Researcher: A tryptophan in one of the target's loops stands out at this site. The target is a DUF4254 domain-containing protein from Nocardia, possibly just one domain of it, and the design is a 71-residue minibinder.

Target sequence: MTSTAFEQDSPLPTGMTILGAVLGWSEGEDLADPILAGAVELVEIARAEGLAGERLSAARAEQMRRIDTAVAEALPVPSIATPPHTETVAMSLARMASYAARLDDSHTATSLIMVWGPLFELAVALDGLLTDLAVGRRRVPLSIWWAGLGATAHTPEHP

Starting binder: SETIKKAKEVIEALNGNSNISEDVIEDLVSLAEELAEELESEVENTDDKDDVKEILKLIFELVYAIRKASR

How do they meet?

Modeller: Every structure and binding outcome here is computed, not measured. That tryptophan is W25. The binder's third helix lies against it and against the target's M16, L112, W116 and F120. Each round edits the parent, meaning the best binder so far.

Researcher: Binder R67, in helix 3, forms a salt bridge with target D127. How does R67D affect the bound state?

Modeller: It is predicted to be stabilised, so R67D enters the parent. D67 hydrogen-bonds to target T14 and rests against M16, while binder F60 loses touch with M16. The new contacts may outweigh the lost bridge, though the gain is surprising with a like charge now near D127.

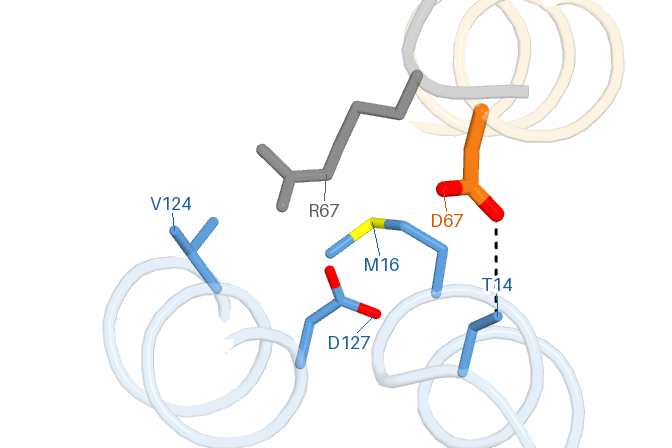
R67D near target T14, M16, V124 and D127, with the old side chain gray, the new one orange and target residues blue. Each close-up shows one of several predicted models, with close polar atoms joined by dashes; the description keeps to bonds found in a majority of the models.

Researcher: F60, also in helix 3, touches target L19, G20, W25 and S26. Does F60W improve, impair or maintain binding?

Modeller: It likely improves predicted binding, and is carried forward. W60 keeps L19, G20 and W25, leaves S26 and hydrogen-bonds to the target's M16 backbone. Tryptophan probably suits because it adds a ring NH to a broad aromatic face.

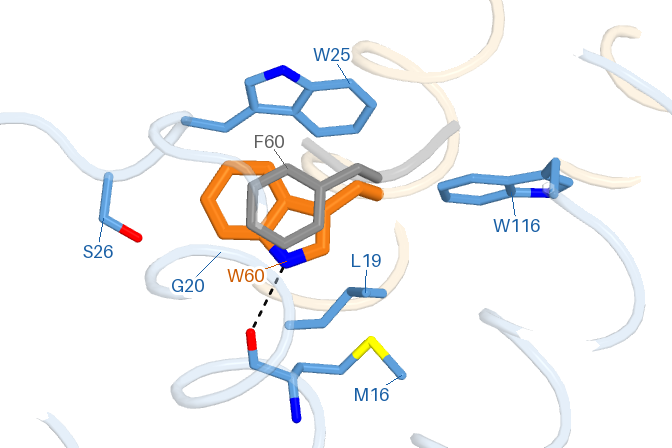
F60W with target M16, L19, G20, W25, S26 and W116.

Researcher: K49, early in helix 3, lies against target H107 and L112. Does K49L outperform the parent?

Modeller: No, it is predicted to underperform, so K49 stays. L49 meets target H107, T108 and A109. Binder L39, V43 and K53 gain contacts, but V52 loses the target's A109, L112 and I113. That disturbed packing may be the cost.

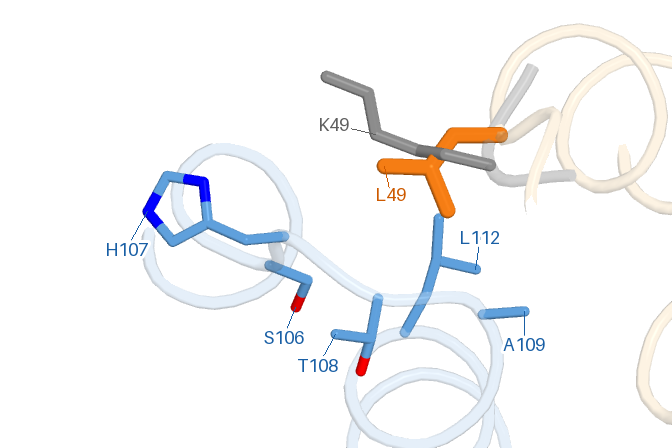
K49L with target S106, H107, T108, A109 and L112.

Researcher: Binder N17 sits in a loop with no lasting hold on the target. Is N17T neutral?

Modeller: Yes, neutral in the prediction, and the parent keeps N17. Threonine finds no regular partner either, which probably explains it.

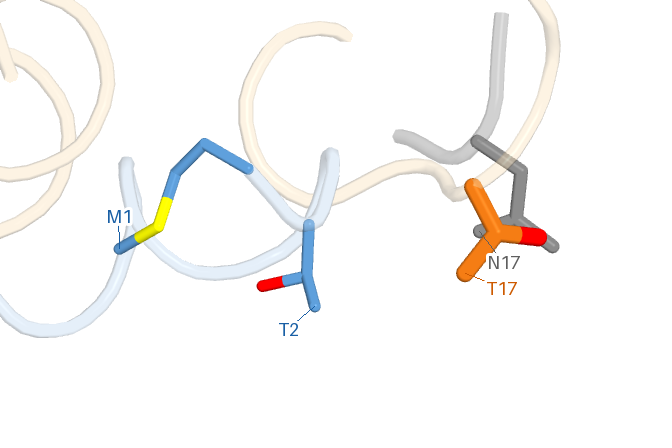
N17T with target M1 and T2.

Researcher: V63, in helix 3, rests on target M16 and F120. What happens to binding with V63N?

Modeller: Predicted binding improves, and N63 joins the parent. It touches the same residues, while binder K53 now reaches target L112 and binder I59 reaches W116. The helix may settle more closely, but the contacts don't explain why a polar amide suits these nonpolar neighbours.

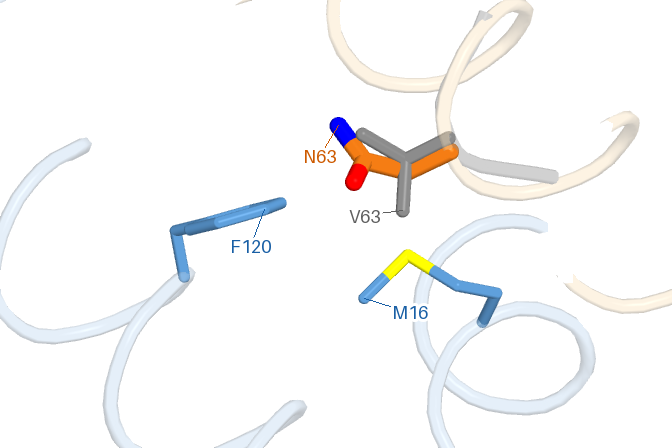
V63N with target M16 and F120.

Researcher: V43, in helix 2, contacts target I113. What does V43L do to the bound state?

Modeller: The modelled complex is about as stable, so V43 remains. Leucine meets the same I113, and its extra carbon apparently adds little.

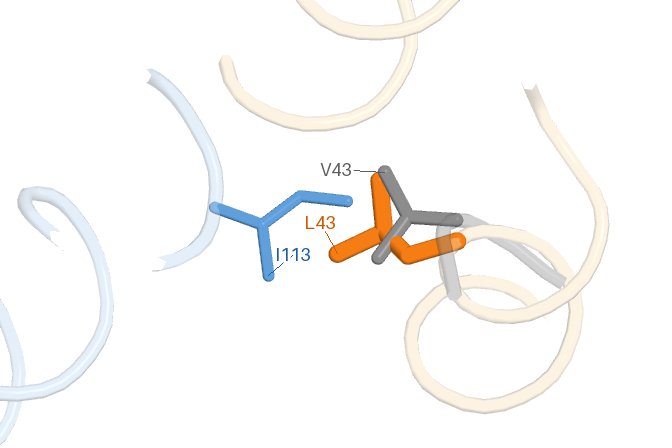
V43L with target I113.

Researcher: Binder loop residue D47 only grazes target A109. What's your estimate for D47E?

Modeller: It likely maintains predicted binding, and isn't kept. The longer acid still just brushes A109, whose methyl group offers a charge no partner.

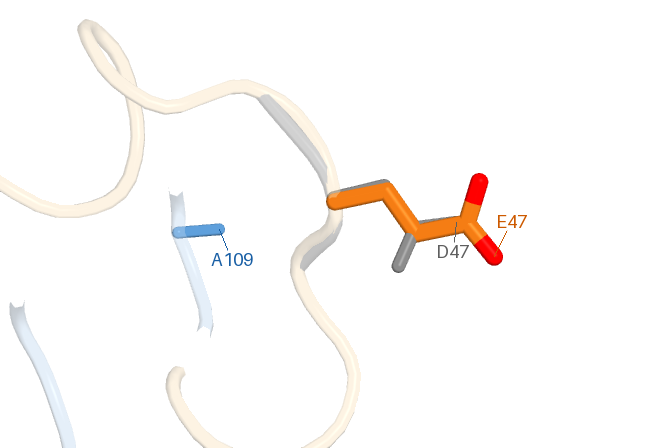
D47E with target A109.

Researcher: E44, in helix 2, has only a glancing contact with target I113. Does E44N beat the parent?

Modeller: No, predicted performance is on par, and E44 stays. Asparagine is just as peripheral, so the charge here seems to matter little.

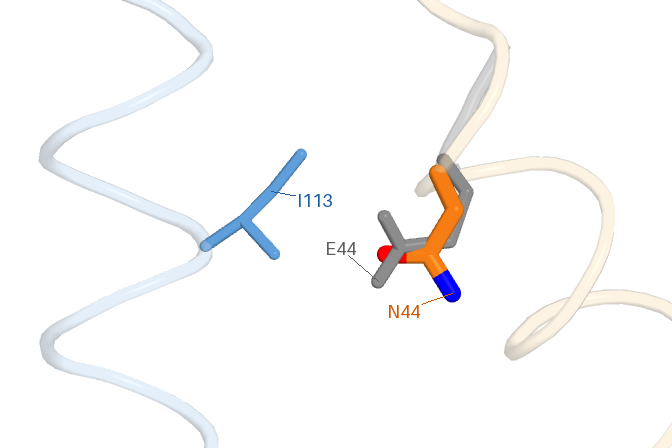
E44N with target I113.

Researcher: K53, in helix 3, leans on target L112. Is K53R a neutral edit?

Modeller: Yes, it is computed as neutral and left out. Arginine keeps L112 and hydrogen-bonds to the target backbone at L103 and S106. Those bonds may merely replace ones to water.

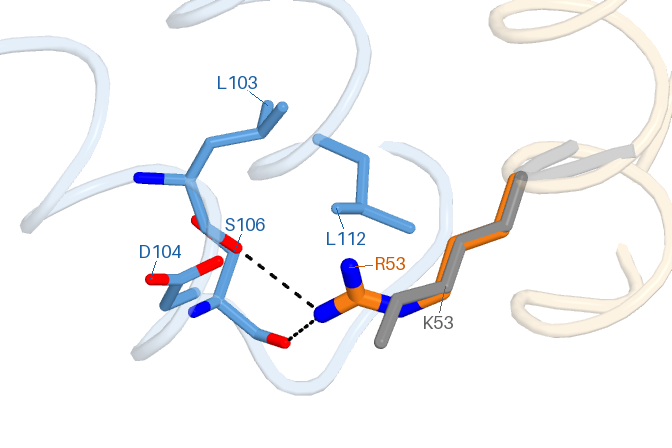
K53R with target L103, D104, S106 and L112.

Researcher: Binder N19, in a loop, has no consistent target partner. What happens with N19E?

Modeller: Binding is expected to stay level, so the parent is unchanged. Glutamate also engages nothing consistently, and its charge probably just faces solvent.

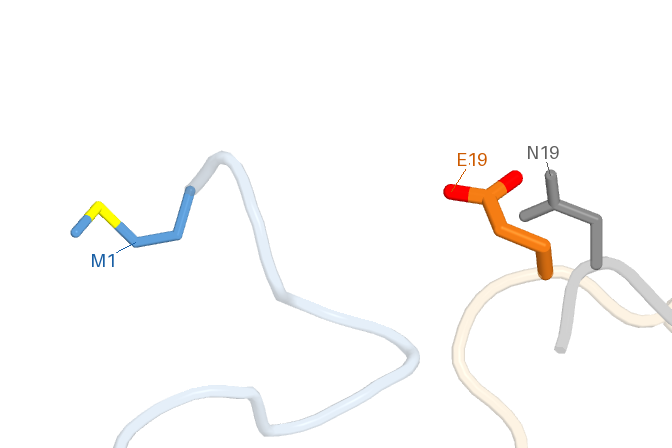
N19E with target M1.

Researcher: K57, in helix 3, lies against target W25. How would you characterise the bound state with K57R?

Modeller: Essentially unaltered in the prediction, so K57 is retained. Arginine still lies on W25 and adds a hydrogen bond to its backbone. Either long, flexible cation plausibly suits the aromatic ring.

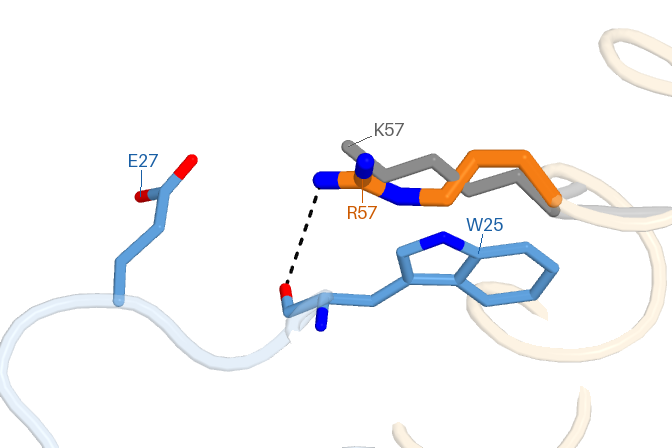
K57R with target W25 and E27.

Researcher: Starting again from K57 against target W25, does K57W improve, impair or maintain binding?

Modeller: It likely impairs it, with a large predicted drop, and is discarded. The binder can't be placed reliably, so there are no new contacts to interpret. Since lysine and arginine both fit, I infer that the rigid bulk, the lost charge or both are poorly tolerated.

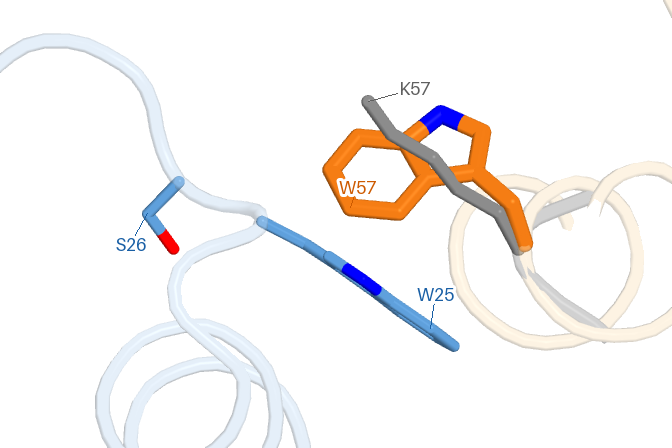
K57W laid onto the parent's pose, with target W25 and S26.

Researcher: E22, in helix 2, makes no persistent contact with the target. Does E22A outperform the parent?

Modeller: No, it is predicted to be on par, and isn't adopted. Alanine stays clear of the interface too. Binder Y64 gains a hydrogen bond to target E29, with no evident benefit.

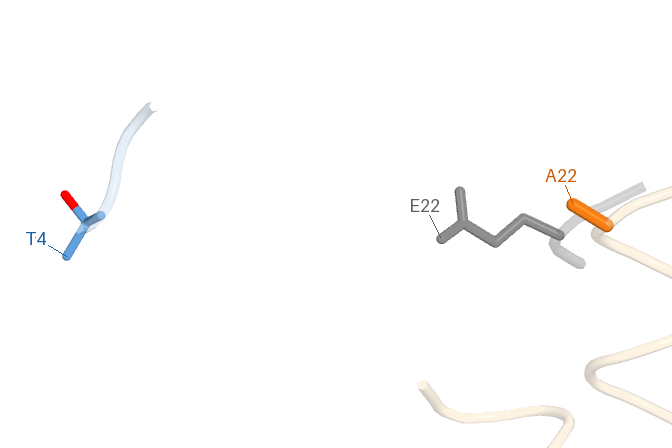
E22A with target T4.

Researcher: Is reversing the charge of that unengaged glutamate, with E22K, neutral?

Modeller: Yes, it is modelled as neutral, so E22 stays. Lysine finds no stable partner, suggesting the target hardly senses this charge.

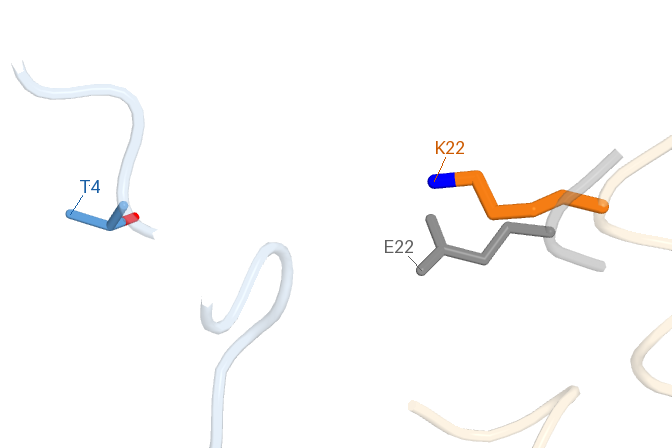
E22K with target T4.

Researcher: What happens when the same unpartnered acid is shortened, with E22D?

Modeller: Predicted binding stays level, and the parent stands. Aspartate is also unengaged, so this position probably lies outside the interface.

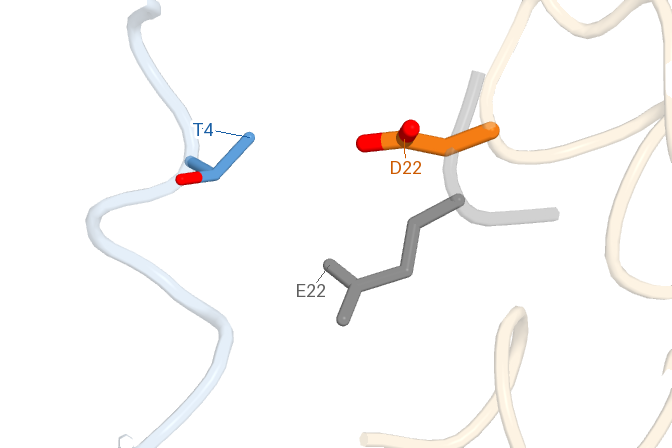
E22D with target T4.

Researcher: In the current parent, K49 touches target H107 and T108. How does K49V affect the bound state?

Modeller: Its predicted stability is about the same, and K49 remains. Valine touches only T108. Lysine's charge therefore seems dispensable, and leucine's penalty may reflect its shape, although that edit was made on an earlier parent.

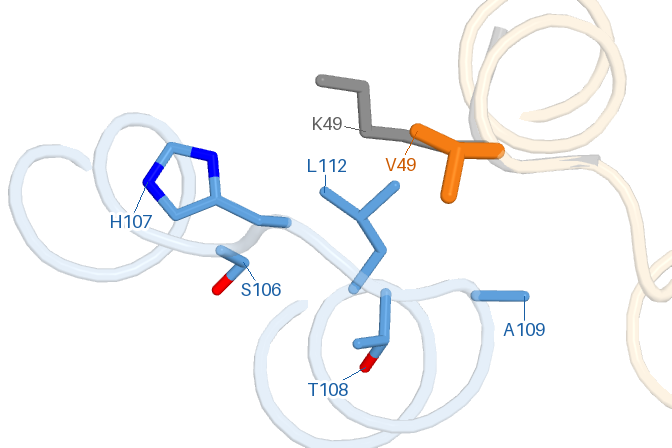
K49V with target S106, H107, T108, A109 and L112.

Researcher: L56, in helix 3, sits against target W116. What's your estimate for L56M?

Modeller: It likely maintains predicted binding, and isn't carried forward. Flexible methionine keeps W116 and reaches target W25 and L103. Binder I59 gains target F120 and binder Y64 bonds to target E29, but binder V43 and K49 let go of I113 and H107, respectively. The gains and losses may cancel.

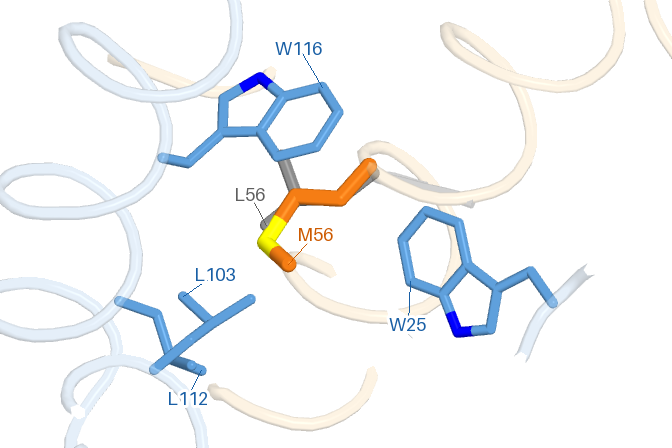
L56M with target W25, L103, L112 and W116.

Researcher: Which design comes out best overall?

Modeller: The one carrying R67D, F60W and V63N. It is predicted to bind far better than the start, with a confidently modelled interface.

Final binder: SETIKKAKEVIEALNGNSNISEDVIEDLVSLAEELAEELESEVENTDDKDDVKEILKLIWELNYAIDKASR

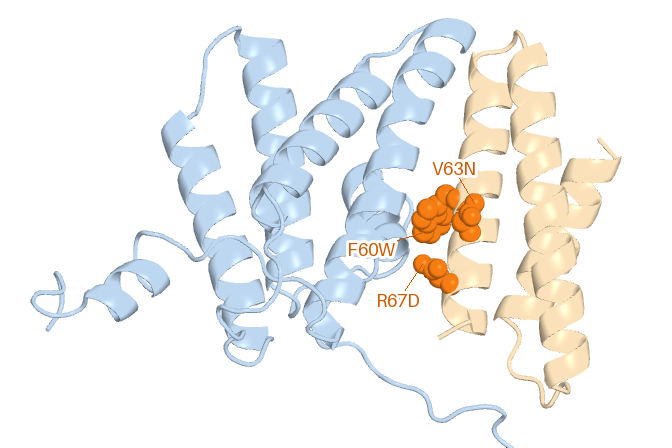
The final complex, with the target pale blue, the binder pale orange and side chains that differ from the start as orange spheres.

Researcher: So what does this target want from a binder?

Modeller: The predictions favor an interface carried by helix 3. Binder V52, L56 and I59 supply nonpolar packing, V52 against target A109, L112 and I113 and the others against W116, where methionine also serves at 56. Position 60 prefers tryptophan to phenylalanine, covering target L19, G20 and W25 and bonding to the M16 backbone. Positions 53 and 57 accept lysine or arginine against target L112 and W25, respectively.

Further along, the predictions favor asparagine over valine at 63, beside target M16 and F120, and aspartate over arginine at 67. In the final model, binder Y64 rests on target M16 and T17, D67 still has target D127 close by, and binder R71 supplies a salt bridge to D127.

The edits tried in helix 2 and the loops make little predicted difference, and extra hydrogen bonds alone don't ensure a gain. The predictions argue against leucine at 49 and, most strongly, tryptophan at 57.